Side-chain variation in an antibody Fv modelled against a bacterial YdhG-like domain-containing protein

Target sequence: MEVNEFMQKLEHPLKAEVEALRKIIREADPKIAERVKWNAPSYYYKLDMAAFNLRQTKFVQLILIFPKGLIKDTSGLLLGDWKDRREARFANMEEVRAKAPALKKVVREWVKLVEQTC

Starting Fv sequence: VH: QVQLVQSGAEVKKPGASVKVSCKASGYTFTRRLINWVRQAPGQGLEWMGWISPYSGDTDYAQKVQGRVTMTADTSTSTAYMDLRSLRSDDTAVYYCARSLYYEDGDSRMVWGQGTTVTVSS VL: DIVMTQTPLSLSVTPGQPASISCKSSQSLEDVLGINLLYWYLQKPGQPPQLLIYEASKRASGVPDRFSGSGSGTDFTLKISRVEAEDVGIYYCMQDYTDRLTFGQGTKVEIK

This is the structural model for those sequences.
Amino acid sequence: MEVNEFMQKLEHPLKAEVEALRKIIREADPKIAERVKWNAPSYYYKLDMAAFNLRQTKFVQLILIFPKGLIKDTSGLLLGDWKDRREARFANMEEVRAKAPALKKVVREWVKLVEQTC
Amino acid sequence: QVQLVQSGAEVKKPGASVKVSCKASGYTFTRRLINWVRQAPGQGLEWMGWISPYSGDTDYAQKVQGRVTMTADTSTSTAYMDLRSLRSDDTAVYYCARSLYYEDGDSRMVWGQGTTVTVSS
Amino acid sequence: DIVMTQTPLSLSVTPGQPASISCKSSQSLEDVLGINLLYWYLQKPGQPPQLLIYEASKRASGVPDRFSGSGSGTDFTLKISRVEAEDVGIYYCMQDYTDRLTFGQGTKVEIK
């Protein structure tokens, strides 16, 4: 299923924020591809990088996956203490815009790390 | 406290319609889908569909497609399930249930108390 | 739609003995965080379903520790370490991985 088709059928109160985040992620680095995985828009380059988890309706939850090592983030974007993944949260469009620079930086560093080790 | 309170029992003749209500409280009504699930006597649980109170969109199980209409009234925080052209095998307990992952991170579903619908001549 | 297959469909258990119910899904129920969106309900005679286990292995509030859930992906198990008279009823697995809910056929548990 194409991600655009998935999004058209999506019922989520923060759907506009999800659409904005899709653009931010893909614009961060042209190597990032998009697919439906885990019943959500998901992002990869050689390895899985990120996926939305759309079960939360209070905020948009984006899970970032770090198979080649965690990326240091001083902005407070990345939350949680999992071994190889972190979450980012976006409660509204203002938070999407405010956190976009940090998200783009993490995506670019992720791609760089994967290229160096794959 | 999240609650779903359903309308009372109904007795109907074949060919009639029934409209069951489900009043929600304790959360923001428009944030979650409302599911409808039924159970015929001695049978298992059967999902019928959901309604989005936010958009008015619905998705129905194939077995009831064409005979069911699910709606929501946001001014009263009430969901409705209207089942038409009733048959005796529509005799069941009908439940509304709110889908999961609300604000508390709890993935549990909240169920209404059930509404018995009896279809008999 | 995700097909949920329970086995066995019926169990007759001597009081105090263990019981085990299998639930298999037609596709993985595991989300990106590794959480399995598989739920176990007990429906006692004349009552609505009550939640026993959520996210495959977590006991709901007030559920005795003789109930345990395990499994991941497509294969899940509910175990009752010592079946008691109050455990009689029909057990259902359910998936909430997609927004189109599906249930297993049910497993009737009786005391012999």
């Amino acid at each position: 299923m194409e991600v655009n088709e998935f999004m058209q059928k999506l019922e989520h109160p923060l759907k506009a924020e999800v659409e904005a985040l899709r653009k931010i992620i893909r614009e961060a680095d042209p190597k990032i591809a998009e697919r439906v995985k885990w019943n959500a828009p998901s992002y990869y380059y050689k390895l899985d990088m990120a996926a939305f988890n759309l079960r939360q309706t209070k905020f948009v939850q984006l899970i970032l996956i770090f198979p080649k090592g965690l990326i240091k983030d001083t902005s407070g974007l990345l939350l949680g203490d999992w071994k190889d993944r972190r979450e980012a949260r976006f409660a509204n469009m203002e938070e999407v815009r405010a956190k976009a620079p940090a998200l783009k930086k993490v995506v670019r560093e992720w791609v760089k790390l994967v290229e160096q080790t794959c | 406290q999240v609650q779903l309170v359903q309308s009372g029992a109904e007795v109907k003749k074949p060919g009639a319609s029934v409209k069951v209500s489900c009043k929600a409280s304790g959360y923001t009504f428009t944030r979650r889908l409302i599911n409808w699930v039924r159970q015929a006597p001695g049978q298992g649980l059967e999902w019928m569909g959901w309604i989005s109170p936010y958009s008015g969109d619905t998705d129905y199980a194939q077995k009831v497609q064409g005979r069911v209409t699910m709606t929501a009234d946001t001014s009263t925080s009430t969901a409705y399930m209207d089942l038409r052209s009733l048959r005796s095998d529509d005799t069941a307990v009908y439940y509304c249930a709110r889908s999961l992952y609300y604000e508390d991170g709890d993935s549990r579903m909240v169920w209404g108390q059930g509404t018995t619908v009896t279809v008999s001549s | 739609d995700i097909v949920m297959t329970q086995t066995p469909l019926s169990l007759s258990v001597t009081p105090g003995q263990p019981a085990s119910i299998s639930c298999k899904s037609s596709q993985s129920l595991e989300d990106v965080l590794g959480i399995n969106l598989l739920y176990w309900y007990l429906q006692k005679p004349g009552q609505p379903p009550q939640l026993l286990i959520y996210e495959a292995s977590k006991r709901a509030s007030g559920v005795p520790d003789r109930f345990s859930g395990s499994g991941s992906g497509t294969d899940f198990t509910l175990k009752i370490s010592r079946v008691e008279a109050e455990d009689v009823g029909i057990y259902y697995c359910m998936q909430d991985y997609t927004d189109r809910l599906t249930f297993g056929q049910g497993t009737k548990v009786e005391i012999k």

The site on the YdhG-like protein combined strand residues, including Ala51, Ile63 and Arg85, with loops bearing Glu11 to Pro13, Trp38, Asn39, Arg55 to Lys58 and Trp82. In the starting complex, CDR-H2 met Glu11, CDR-H3 lay against Arg55 and Lys58, CDR-L1 covered the largely hydrophobic surface around Ile63, and CDR-L3 contacted Trp38, Asn39 and Arg55. Antibody residues are labelled heavy-chain or light-chain and numbered sequentially along each chain; unlabelled residues belong to the target. All structures and outcomes were computed, and none was tested experimentally.

1. The first candidate, light-chain L33G/D96H/T98D, ranked far lower than the starting sequence, which remained the parent. Light-chain Leu33 had rested against Ile63 and Trp82, light-chain Asp96 had formed a salt bridge with Arg55, and light-chain Thr98 had only grazed the target. The candidate could not be placed reliably. Losing the hydrophobic side chain or the charge pair may have been responsible, but the edits were not separated.

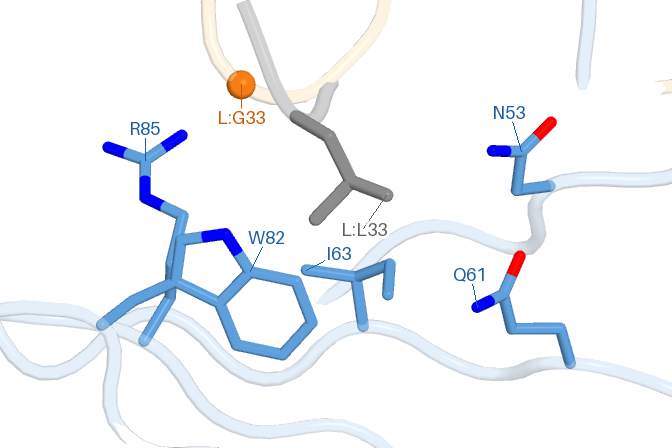
Light-chain L33G laid onto the parent pose near target Ile63, Trp82 and Arg85, with the old side chain gray, the new one orange and target residues blue. These views use one predicted model apiece and draw its polar contacts as dashes; only those that persist from model to model count as bonds in the text.

2. Heavy-chain Y54R was predicted to boost binding greatly and was carried forward. The tyrosine had made no consistent contact, whereas the arginine formed a salt bridge with Glu11, hydrogen-bonded to the backbone of His12 and lay against Pro13. Its length and positive charge apparently suited a loop offering both a carboxylate and an accessible backbone.

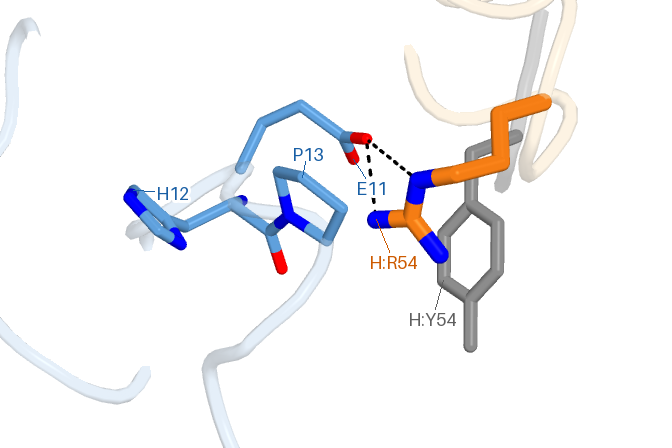
Heavy-chain Y54R beside target Glu11, His12 and Pro13.

3. With heavy-chain S55D, predicted binding diminished sharply, and the edit was dropped. The serine's hydrogen bond to Glu11 gave way to a carboxylate close to the glutamate's own, which probably turned attraction into repulsion. A hydrogen bond from light-chain Tyr97 to the backbone of Asn39 also disappeared.

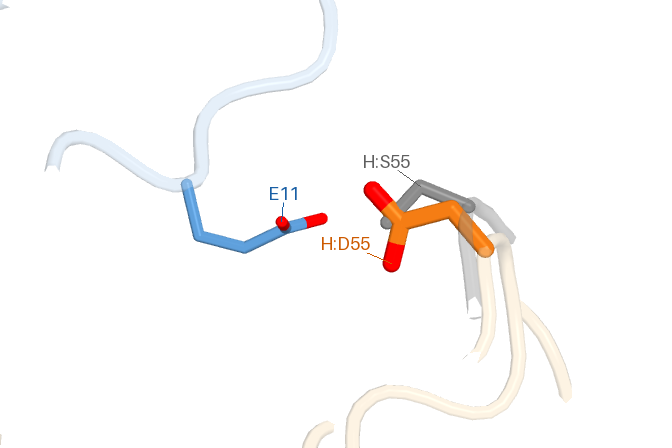
Heavy-chain S55D beside target Glu11.

4. Combining heavy-chain S52N/R54K with light-chain V32I gave a candidate that ranked far below the parent sequence and was set aside. In the parent, heavy-chain Ser52 and Arg54 both engaged Glu11, while light-chain Val32 sat among Trp38, Ala51 and Ile63. No dependable pose emerged to show which change mattered. Although each edit kept the broad chemical class of its residue, together they were not tolerated.

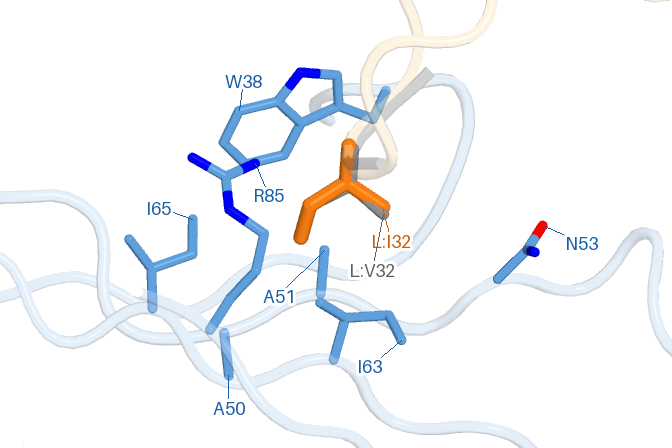
Light-chain V32I, one of this candidate's edits, with target Trp38, Ala51, Ile63 and Arg85.

5. Light-chain V32F was predicted to diminish binding severely, so the valine stayed. Besides its hydrophobic contacts, the valine had made a hydrogen bond to Arg85 through its backbone. With phenylalanine, the placement of the Fv became uncertain, plausibly because the ring was too large for the space between Trp38, Ala51 and Ile63.

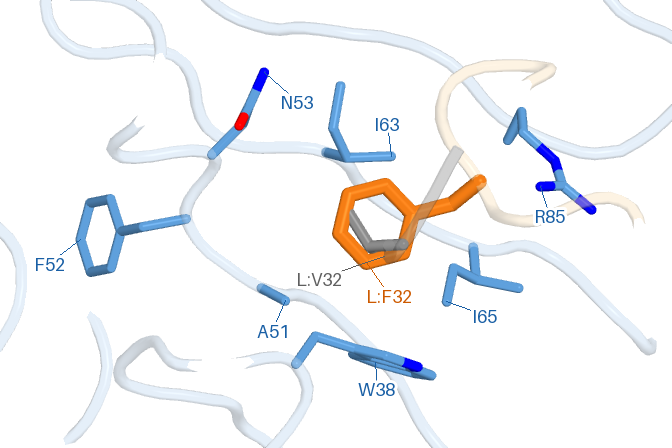
Light-chain V32F among target Trp38, Ala51, Phe52 and Ile63.

6. The smaller replacement, light-chain V32A, ranked much lower than the parent sequence and was discarded. Alanine still touched Trp38 and Ile63 and kept the backbone bond to Arg85, but it no longer reached Ala51. Incomplete filling of this hydrophobic space seemed to outweigh a new hydrogen bond between light-chain Tyr39 and Arg55.

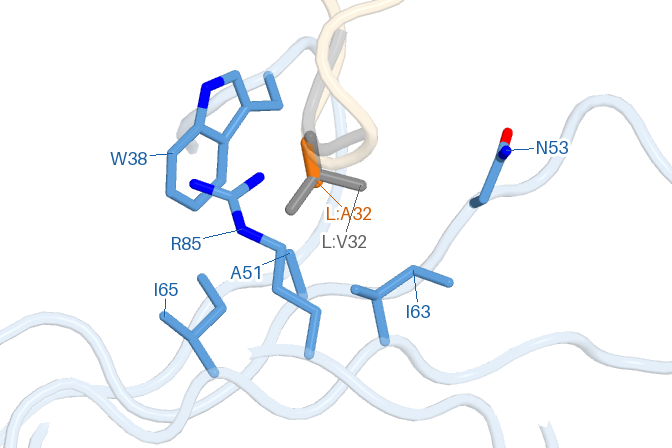
Light-chain V32A among target Trp38, Ala51, Ile63 and Arg85.

7. Light-chain Y97L greatly diminished predicted binding and was not retained. The tyrosine had lain against Trp38 and Asn39, but leucine preserved only the hydrogen bond from its own backbone to Asn39. Packing was also lost between heavy-chain Trp50 and Glu11, heavy-chain Glu103 and Lys58, and light-chain Leu33 and Trp82. A flat aromatic ring here may therefore have helped to seat the whole Fv.

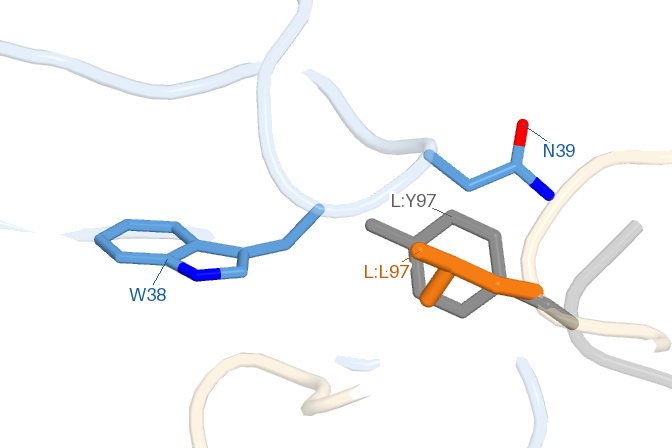
Light-chain Y97L beside target Trp38 and Asn39.

8. Heavy-chain D57Y/L100A/Y101K ranked higher and became the parent sequence. Heavy-chain Asp57 had held a negative charge near Glu11, which the tyrosine merely brushed. Heavy-chain position 100 had no lasting target contact in either form, and heavy-chain Lys101 touched Arg55 more lightly than the tyrosine it replaced. Relief of repulsion at Glu11 was a reasonable explanation, although no edit was tested alone.

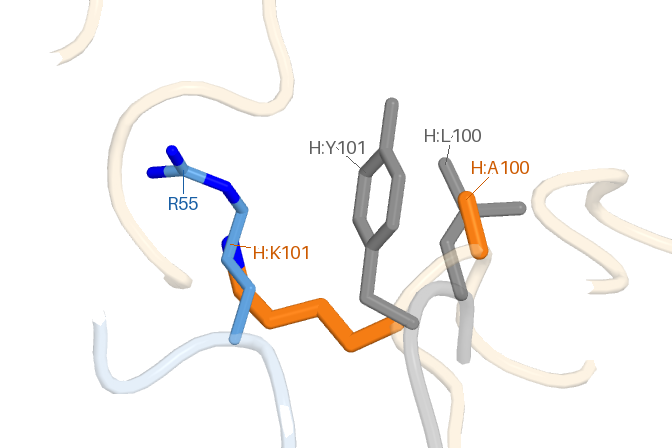
Heavy-chain L100A/Y101K with target Arg55.

9. The candidate carrying heavy-chain R54Y/S55D and light-chain T98N ranked far lower, leaving the parent sequence unchanged. It had no reliable pose. The heavy-chain edits removed the arginine paired with Glu11 and replaced a hydrogen-bond donor with an acid, both unfavorable in light of candidates 2 and 3. Light-chain Thr98 had scarcely contacted Asn39, and the effect of replacing it could not be distinguished.

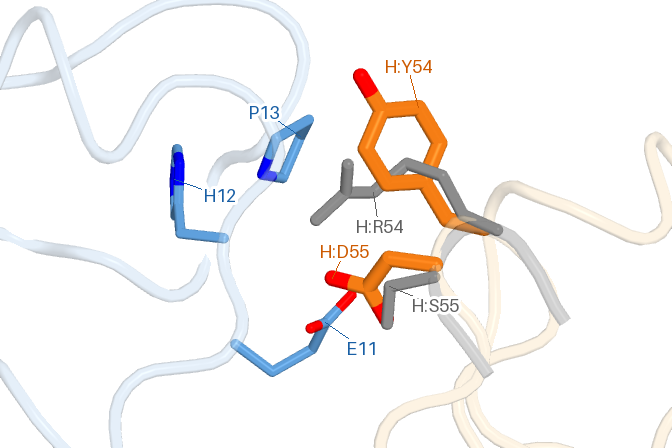
Heavy-chain R54Y/S55D laid onto the parent pose, with target Glu11, His12 and Pro13.

10. Heavy-chain Y57N/E103Y together with light-chain Y97F was predicted to boost binding, and all three edits were carried forward. Heavy-chain Asn57 gained a hydrogen bond to Glu11, and heavy-chain Tyr103 lay against Lys58 as the glutamate had. Light-chain Phe97 kept the packing against Trp38 and Asn39 and the backbone bond to Asn39, suggesting that the tyrosine hydroxyl was dispensable. The added neutral donor at Glu11 may have helped, but the gain could be assigned only to the combination.

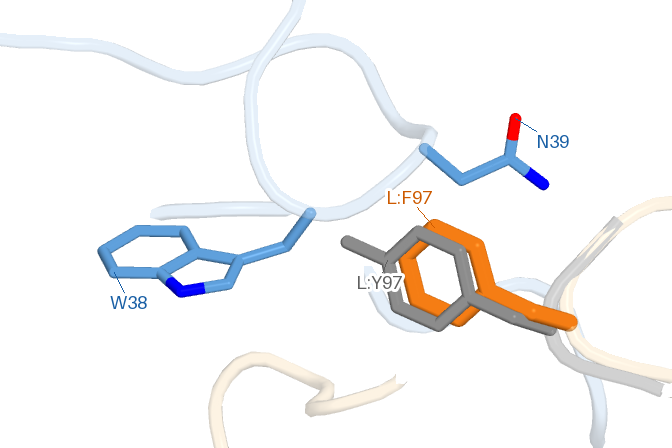
Light-chain Y97F beside target Trp38 and Asn39.

11. Tested alone, light-chain V32I ranked lower than the new parent sequence and was not kept. Isoleucine preserved the valine's contacts and also reached Ile65, yet heavy-chain Arg54 lost its hydrogen bond to the His12 backbone. The extra bulk may have shifted the Fv at the expense of that distant contact. Taken with the alanine and phenylalanine results, this pointed to a space best matched by valine.

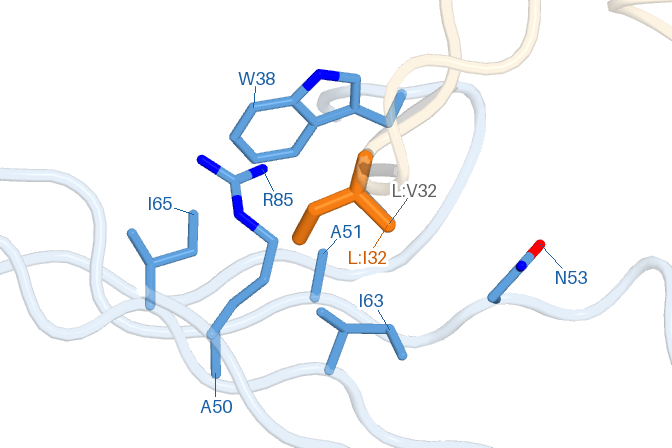
Light-chain V32I among target Trp38, Ala51, Ile63 and Ile65.

12. Predicted binding diminished markedly with heavy-chain Y102H/D104N plus light-chain E30F, and the parent sequence stood. Heavy-chain Tyr102 had hydrogen-bonded through its backbone to Thr57, whereas the histidine rested on Arg55 instead. Heavy-chain Lys101 and Tyr103 lost their packing against Arg55 and Lys58, respectively. Heavy-chain Asn104 only skimmed Gln56 and Lys58, and light-chain position 30 remained marginal to Trp38. The pattern suggested a displaced CDR-H3 without identifying the edit responsible.

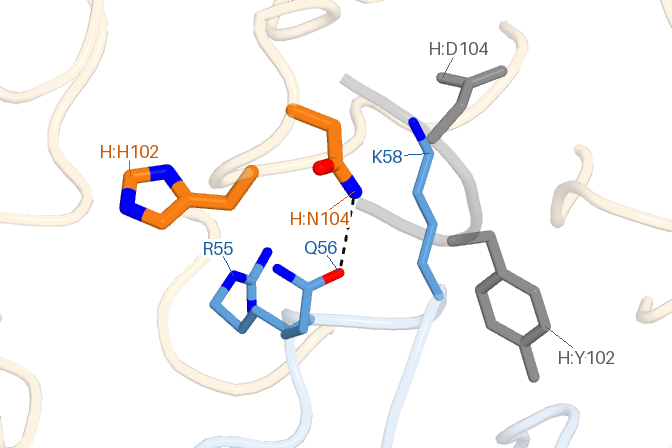
Heavy-chain Y102H/D104N with target Arg55, Gln56 and Lys58, the parent Fv laid onto the candidate's pose.

13. Heavy-chain S52I ranked far lower and was rejected. Isoleucine still touched Glu11 but could not supply the serine's hydrogen bond. Although heavy-chain Asn57 gained packing against Glu11, heavy-chain Trp50 lost it, and heavy-chain Arg54 lost both its salt bridge and its bond to His12. A branched nonpolar group seemed to disrupt the polar network around the carboxylate.

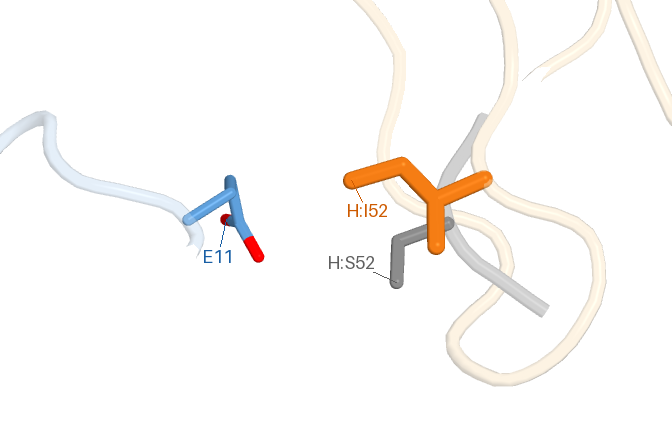
Heavy-chain S52I beside target Glu11.

14. Light-chain D31T left the ranking essentially unchanged, and the parent sequence was retained. The aspartate had made only glancing contact with Trp38 and Asn53, and the threonine did so with Trp38 alone. Unlike its neighbor, light-chain Val32, this side chain appeared to contribute little.

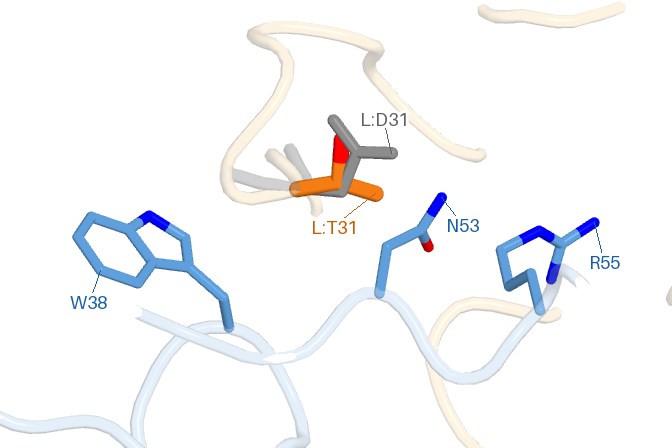
Light-chain D31T with target Trp38, Asn53 and Arg55.

15. The edit heavy-chain R54I was predicted to diminish binding and was not adopted. The arginine's contacts with Glu11, His12 and Pro13 vanished, and isoleucine, like the original tyrosine, found no stable partner. A salt bridge appeared between light-chain Glu55 and target Arg55, but it apparently did not make up the loss.

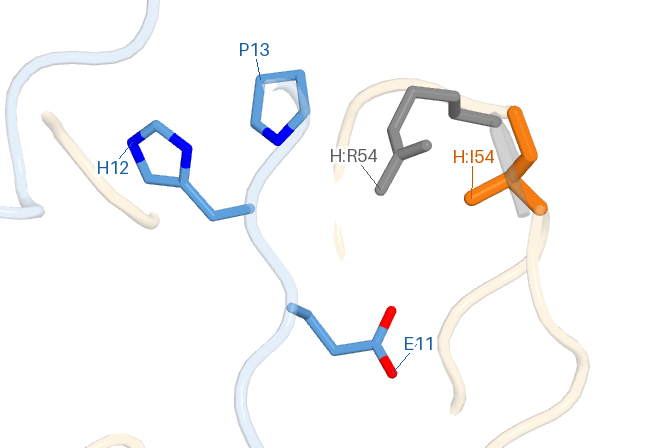
Heavy-chain R54I beside target Glu11, His12 and Pro13.

16. On its own, heavy-chain D104N ranked lower, so the aspartate remained. Neither side chain contacted the target consistently, and direct contacts at this position did not explain the result. However, heavy-chain Tyr102 lost its backbone bonds to Thr57 and heavy-chain Tyr103 its packing against Lys58, as in candidate 12. The aspartate may have supported the conformation of CDR-H3.

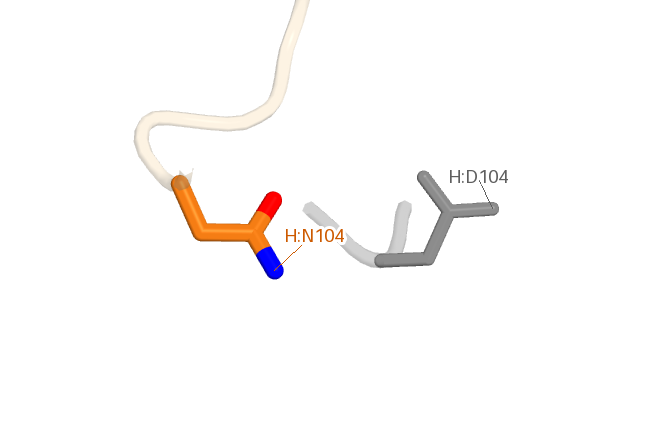
Heavy-chain D104N, with the parent Fv laid onto the candidate's pose and no target residue near enough to be drawn.

Candidate 10 was the best overall and ranked far higher than the starting sequence, with a confidently predicted interface. It carried heavy-chain Y54R/D57N/L100A/Y101K/E103Y and light-chain Y97F.

Final Fv sequence: VH: QVQLVQSGAEVKKPGASVKVSCKASGYTFTRRLINWVRQAPGQGLEWMGWISPRSGNTDYAQKVQGRVTMTADTSTSTAYMDLRSLRSDDTAVYYCARSAKYYDGDSRMVWGQGTTVTVSS VL: DIVMTQTPLSLSVTPGQPASISCKSSQSLEDVLGINLLYWYLQKPGQPPQLLIYEASKRASGVPDRFSGSGSGTDFTLKISRVEAEDVGIYYCMQDFTDRLTFGQGTKVEIK

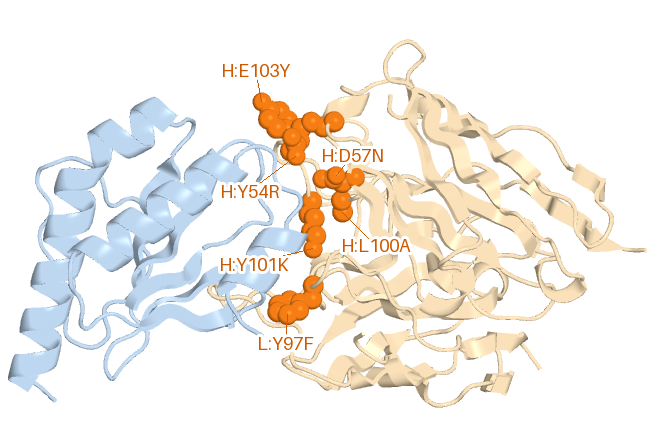
The final complex, with the target pale blue, the Fv pale orange and side chains that differ from the start as orange spheres.

Overall, the predictions favored a binder that surrounded target Glu11 with hydrogen-bond donors and a positive charge. Heavy-chain Ser52, Ser55 and Asn57 provided small, neutral polar groups, heavy-chain Trp50 added packing, and heavy-chain Arg54 supplied the salt bridge while reaching His12 and Pro13. An acid at heavy-chain position 55, isoleucine at 52, and isoleucine or tyrosine at 54 were disfavored.

On the hydrophobic surface, the predictions favored exact fit over added contact. Valine at light-chain position 32 outranked both smaller and larger residues, with light-chain Leu33 alongside it against Ile63 and Trp82. At light-chain position 97, either tyrosine or phenylalanine covered Trp38 and Asn39, whereas leucine did not. Along Arg55 to Lys58, the preferred arrangement had heavy-chain Lys101 and light-chain Leu37 against Arg55, the backbone of heavy-chain Tyr102 bonded to Thr57, and heavy-chain Tyr103 against Lys58. The predictions also favored keeping heavy-chain Asp104, which appeared to sustain that arrangement without engaging the target itself.